Designing a minibinder for a Ralstonia solanacearum LuxR-related regulator

The target is a LuxR C-terminal-related transcriptional regulator from Ralstonia solanacearum.

Target sequence: HPGVRVLVLTMHAEEQYVARAFRAGAAAYLTKESAATELVTALKKVAQGGAYVSPDMAEKLAHSLHEDSVTQAHTRLSDREMEVYRRLVRGEALTDIAASLCVSAKTISTYKMRLMDKLQLSSEAALVRYAIRHQLFADDDVL

Starting binder sequence: QEIEYFFEIETPEFSARITIIRDRDSGEIIVIIEFEARSSAEDTDALLRALARYIRRALRIAEALLRRRAQ

Computed backbone of the complex, before any changes:
């Protein structure tokens, strides 16, 4: 595989798909519109060992990478907050988490409140999306 | 995801696989090109233009698949 280069073209330019494609090893990402004018340019760059993202996709990629880089708020979580977060993403109920960690349910609710505040997130769905975006628990089968 | 088409190209100058995938949930069509250039070809531009012709054919197929789905 070292000599094989991967280029992805899509009919829809979703921001999360762009970042995911590059994380999976794609060297280039284009839409059908940008491919009409930029395909040979992209191929030349990729053939030379570089990467190519069309201008209309570059803003989306930078925004996605910027959020990952600048808003790595999860690094401010304590070890206990991170453990509670991991279990929440697995779908465990607060009472079950409390039992597993040998603390009260009130203590787990407090950890949940603190981690959500630190991450600036307001729902469990947002917590799961954040974990996926930042690959926090990629070694877990749940994600 | 479902592979709609794939085809492989093998020439003295390069090898490539072009795969057209449909996501059954979203209806999105994705074209994946995996290619490997053989040796330092003296005319790299001609090689890449040849590959581009195949990719444009794949885009026409992908566009037709989208139109069929939209109906």

All structures here, and the effect of every replacement on binding, are inferred from computer modelling rather than measured.

1. What happens when the starting binder takes Glu34 to Tyr and Leu59 to Arg? Prediction: Computed binding goes down. The binder docks differently: strand position 34, once grazing target Val4, Arg5 and Val6, now meets Leu9 and hydrogen-bonds to Lys32, while helix position 59 leaves target Leu9 for Val6. Neither replacement can be blamed alone, and the starting binder remains the working design.

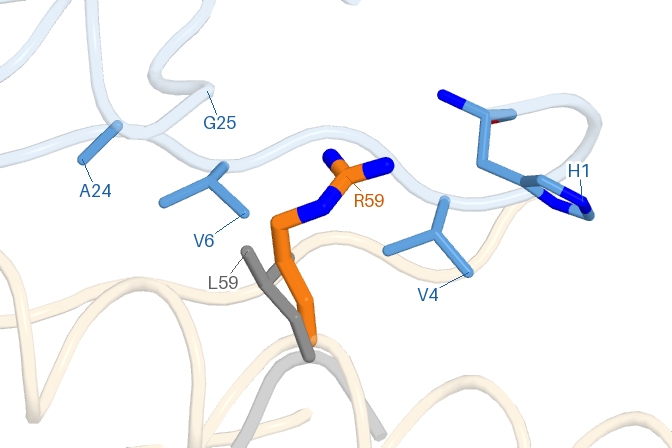
Leu59 to Arg near target Val4, Val6 and Ala24, with the old binder overlaid on the new pose, the old side chain gray, the new one orange and target residues blue. Dashes in these pictures mark polar contacts in a single prediction; the text goes by what most predictions agree on, which may be fewer bonds.

2. How does a candidate with Ile33 to Phe and Leu48 to Trp fare? Prediction: Predicted binding is far weaker. In the working design, strand residue Ile33 rests against target Leu7 and Leu9, and helix residue Leu48 against Leu43, Lys44 and Ala47. No reliable complex emerges, possibly because two aromatic rings overfill this hydrophobic patch.

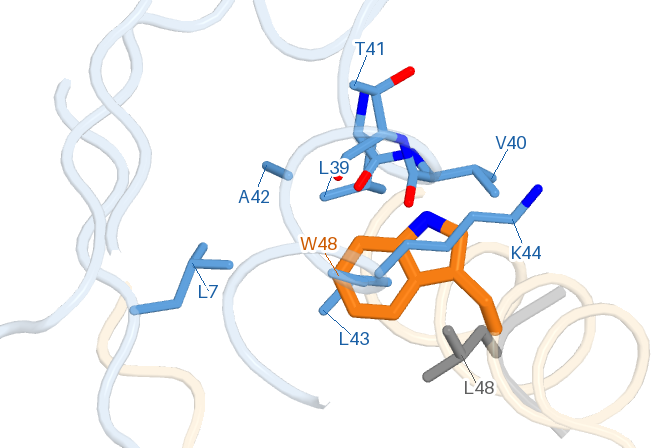
Leu48 to Trp, overlaid on the earlier pose near target Val40, Leu43 and Lys44.

3. What follows from Val31 to Ser with Ile55 to Tyr? Prediction: Computed binding falls. Binder Ser31 keeps valine's backbone hydrogen bond and packing with target Leu9, but helix position 55 trades target Leu43 for Leu9 while retaining Leu39. The binder shifts, and its Ile33, Leu48 and Arg56 lose touch with target Leu7, Ala47 and Leu39, respectively, which may explain the decline.

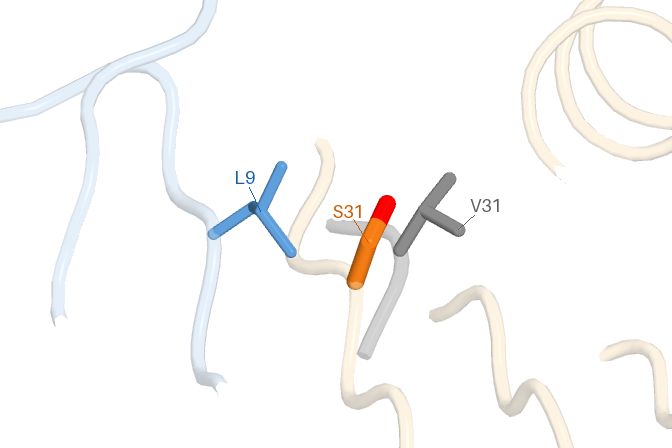
Val31 to Ser beside target Leu9, with the old binder overlaid on the new pose.

4. What if the binder's helix takes Ile55 to Asn and Leu59 to Phe? Prediction: Computed binding drops sharply. The original side chains cover target Leu39 and Leu43 from position 55, and Leu9 from position 59. The candidate's placement is uncertain, but a polar amide among leucines, a bulky neighbouring ring, or both could disrupt that fit.

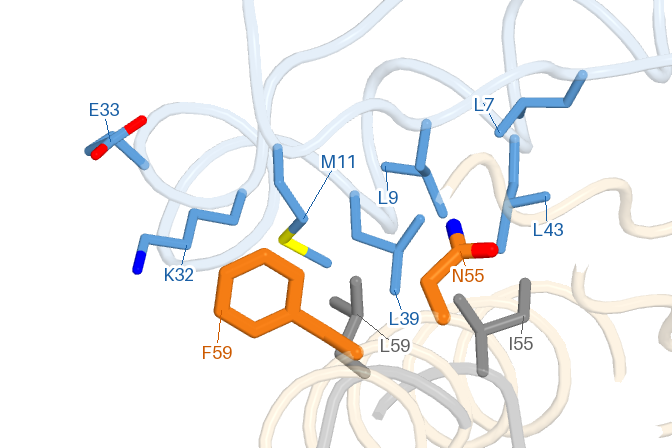
Ile55 to Asn and Leu59 to Phe, overlaid on the earlier pose near target Leu9, Leu39 and Leu43.

5. How do Ile33 to Lys and Ala52 to Ile affect the binder? Prediction: The pair gives much weaker predicted binding, with no dependable docking. Lysine puts a charge where Ile33 meets target Leu7 and Leu9, and isoleucine adds bulk where Ala52 meets target Leu39. Either charge burial or crowding could be responsible.

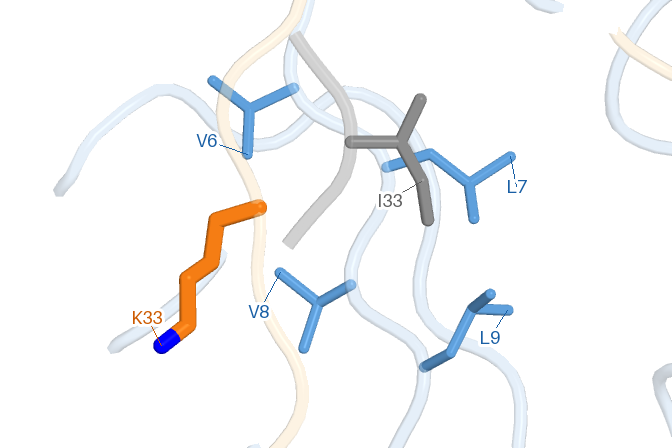
Ile33 to Lys beside target Val6, Leu7, Val8 and Leu9.

6. What does Ala62 to Leu do on its own? Prediction: Computed binding goes down steeply. Ala62, on the binder's helix, only brushes target Met11, and the leucine candidate cannot be placed reliably. That light contact does not explain so large a loss, though the site may lack room for a bigger side chain.

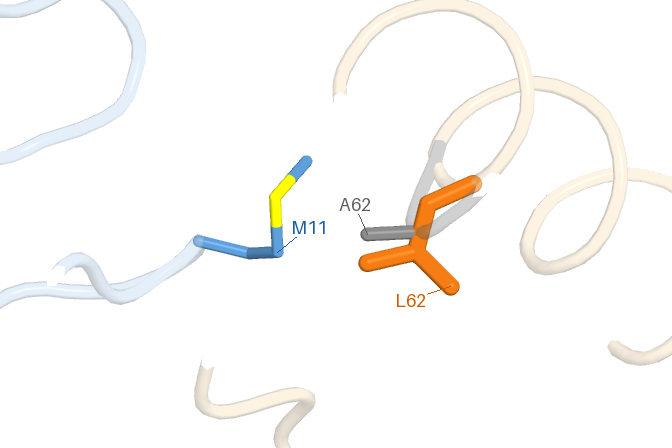
Ala62 to Leu next to target Met11.

7. What is the effect of Phe35 to Tyr in the binder's third strand? Prediction: Predicted binding is weaker. The residue keeps its backbone bond to target Arg5 and its packing with Arg5, Leu43 and Val46, but exchanges Ala47 for Leu7. Binder Leu48 also loses Ala47. The added hydroxyl may sit poorly in this largely nonpolar site.

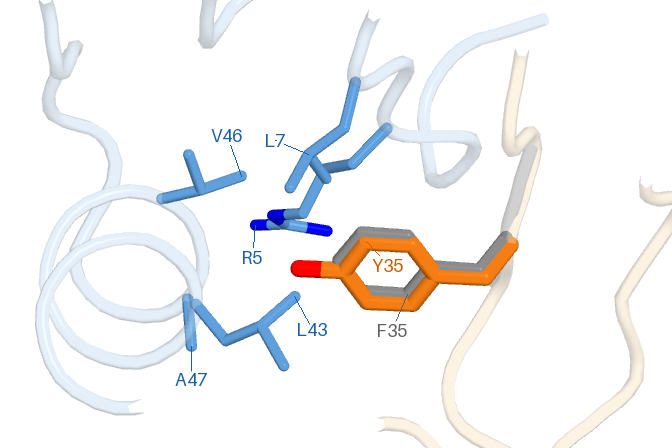
Phe35 to Tyr among target Arg5, Leu7, Leu43, Val46 and Ala47, with the old binder overlaid on the new pose.

8. How does the binder respond to Leu59 to Ile? Prediction: Computed binding goes up, and this candidate becomes the working design. Both side chains lie against target Leu9, while binder Ile33 loses Leu9 and binder Leu48 loses target Ala47. The contacts do not explain the gain; perhaps branching nearer the backbone gives a better hydrophobic fit.

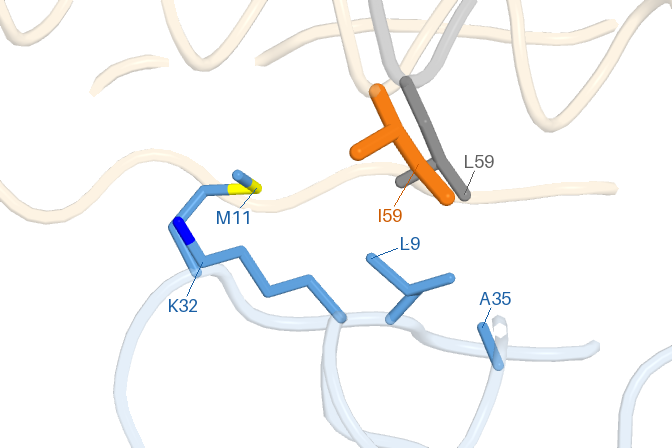
Leu59 to Ile near target Leu9, Met11, Lys32 and Ala35.

9. What comes of pairing Ala52 to Met with Arg56 to Ser? Prediction: Predicted binding weakens greatly. Both original helix residues touch target Leu39, and the candidate has no trustworthy bound arrangement. Methionine may crowd that leucine, or serine may be too short to cover it as arginine's long chain does.

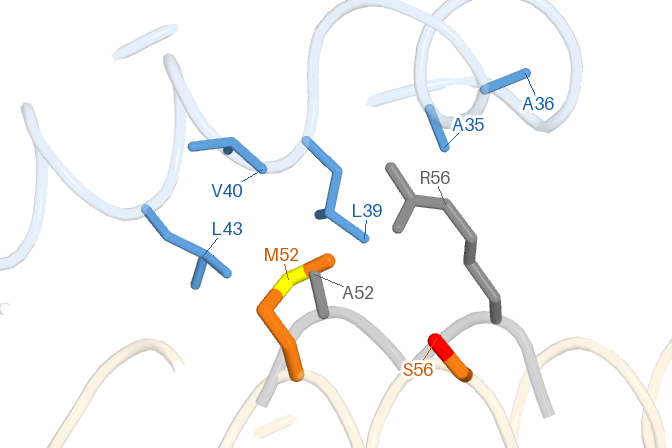
Ala52 to Met and Arg56 to Ser near target Ala36, Leu39 and Val40.

10. What happens with Leu51 to Phe in the binder's helix? Prediction: There is a large fall in computed binding. Leu51 sits against target Leu43, whereas the candidate's structure is too uncertain to assign contacts. A broad, rigid ring probably fits this space less well, despite also being hydrophobic.

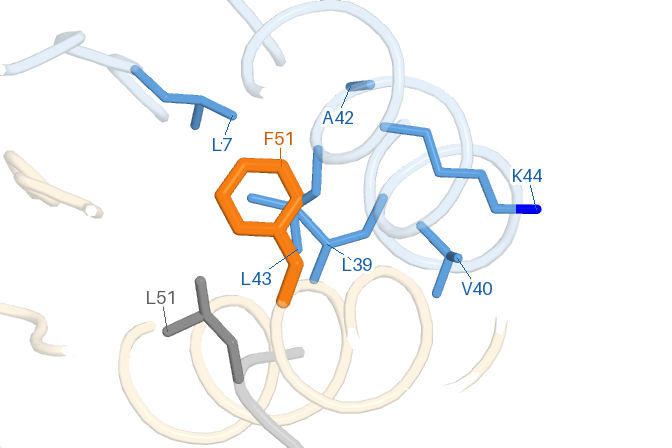
Leu51 to Phe, overlaid on the earlier pose near target Leu7, Leu39 and Leu43.

11. How does a candidate carrying Glu36 to Arg and Leu66 to Glu compare? Prediction: Predicted binding is stronger, and both replacements join Ile59 in the working design. Strand position 36 still lies against target Gly3 and Val4. On the helix, Glu66 retains leucine's contact with target Met11 and adds packing and a hydrogen bond with His12, although binder Ile29 loses its backbone bond to Met11. The new polar contact may help, but neither replacement is tested alone.

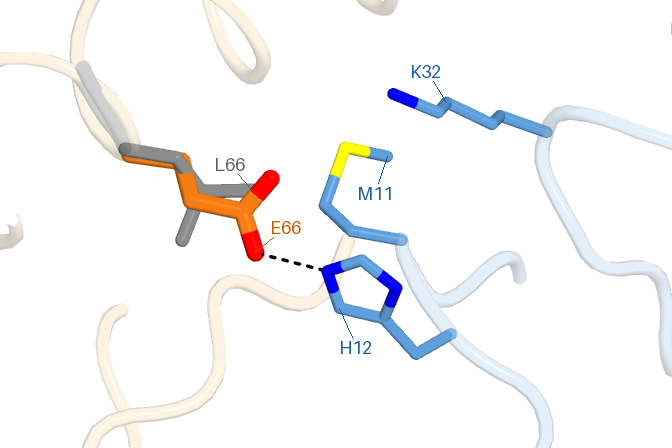
Leu66 to Glu near target Met11, His12 and Lys32.

12. What do Asp25 to Arg and Ile33 to Val do together? Prediction: Computed binding is about the same, so neither is kept. Binder loop position 25 makes no lasting target contact with either charge. Val33 preserves isoleucine's backbone bond and packing with target Leu7, suggesting that a smaller branched side chain suffices.

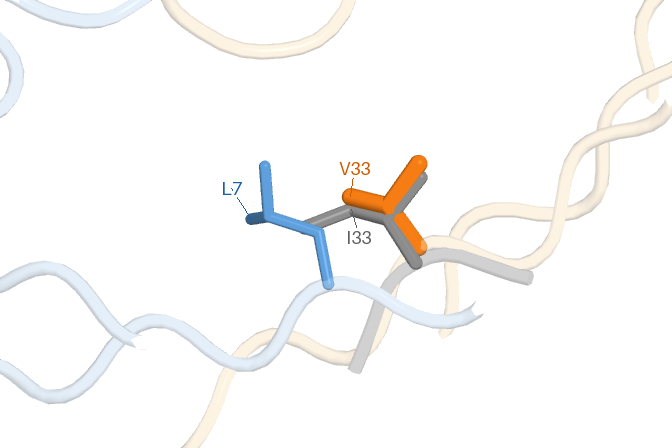
Ile33 to Val beside target Leu7.

13. What if Ile33 to Val comes with Ile29 to Ala instead? Prediction: Predicted binding is far weaker. Val33 still holds target Leu7, while strand position 29 goes from skimming target Leu9, Thr10 and Met11 to skimming only the latter two. Despite new packing elsewhere, binder Asp23 and Ser26 lose hydrogen bonds to target Tyr17, and binder Ile30 loses Thr10. Ile29 may therefore support the shape of this part of the binder.

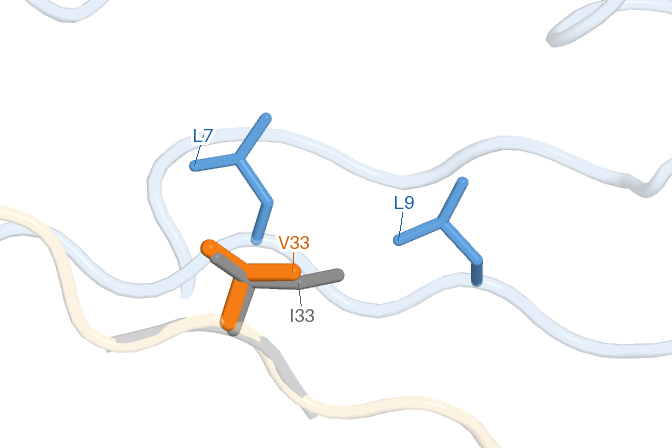
Ile33 to Val with target Leu7 and Leu9.

14. What results from the charge reversal Glu28 to Arg? Prediction: Computed binding hardly moves, and the working design keeps Glu28. This strand residue touches target Tyr17 and lies near the similarly charged Glu14. Arginine forms a salt bridge with Glu14, but the Tyr17 contact disappears, as does binder Glu66's packing with target His12. Gains and losses may cancel.

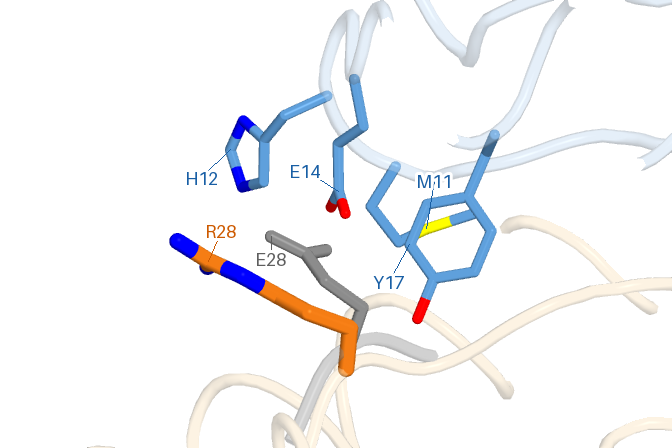
Glu28 to Arg near target His12, Glu14 and Tyr17.

15. How do Tyr5 to Glu and Arg49 to His affect the binder? Prediction: Predicted binding stays roughly level, and neither is carried forward. Position 5, in the first strand, has no consistent target partner before or after. On the helix, His49 touches target Val40 as arginine does, which may be all that site requires.

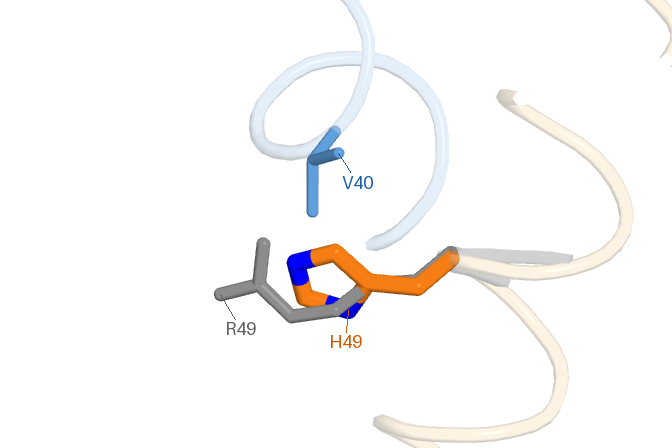
Arg49 to His beside target Val40.

16. What does Ile33 to Val do alone? Prediction: Computed binding is essentially unchanged, so Ile33 stays. Valine maintains the backbone bond and packing with target Leu7, and binder Arg36 gains a hydrogen bond to the backbone of target Pro2. This neutral result points to Ile29 to Ala as the likely cause of the loss in candidate 13.

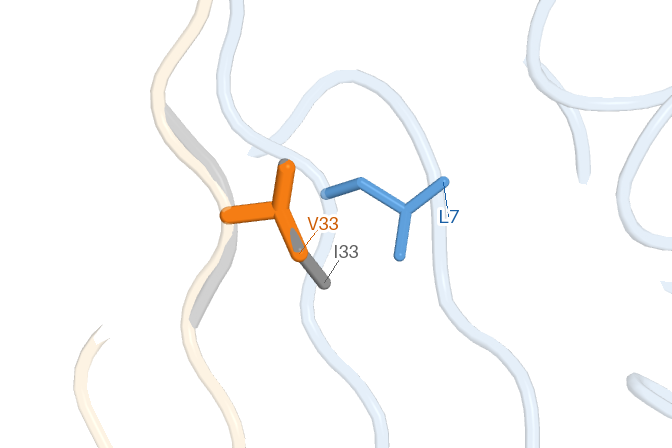
Ile33 to Val next to target Leu7.

The best design overall is candidate 11, which carries Leu59 to Ile, Glu36 to Arg and Leu66 to Glu. Its interface is modelled with confidence, and its predicted binding is far stronger than the starting binder's.

Final binder sequence: QEIEYFFEIETPEFSARITIIRDRDSGEIIVIIEFRARSSAEDTDALLRALARYIRRAIRIAEALERRRAQ

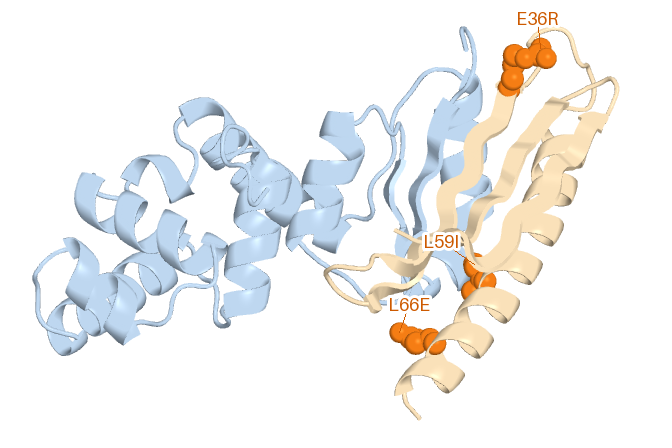
The whole final complex, with the target pale blue, the binder pale orange and side chains that differ from the start as orange spheres.

Against this target, the predictions favor a binder strand whose Val31, Ile33 and Phe35 form backbone hydrogen bonds with target Leu9, Leu7 and Arg5. Position 33 accepts isoleucine or valine, and position 35 prefers phenylalanine to tyrosine. Alongside it, the binder's helix covers target Leu9, Leu39 and Leu43 with aliphatic side chains at 48, 51, 55 and 59, preferably isoleucine at 59, and keeps small alanines at 52 and 62.

Around that core, the favored design has salt bridges from Asp45 to target Lys44 and from Glu63 to target Lys32, hydrogen bonds from Asp23 and Ser26 to target Tyr17, and Arg36 together with a Glu66 that reaches target His12. The predictions argue against extra bulk at 51 or 62 and against trimming Ile29. Less certainly, since those replacements come in pairs, they also discourage adding large rings, charges or polar groups to the hydrophobic core.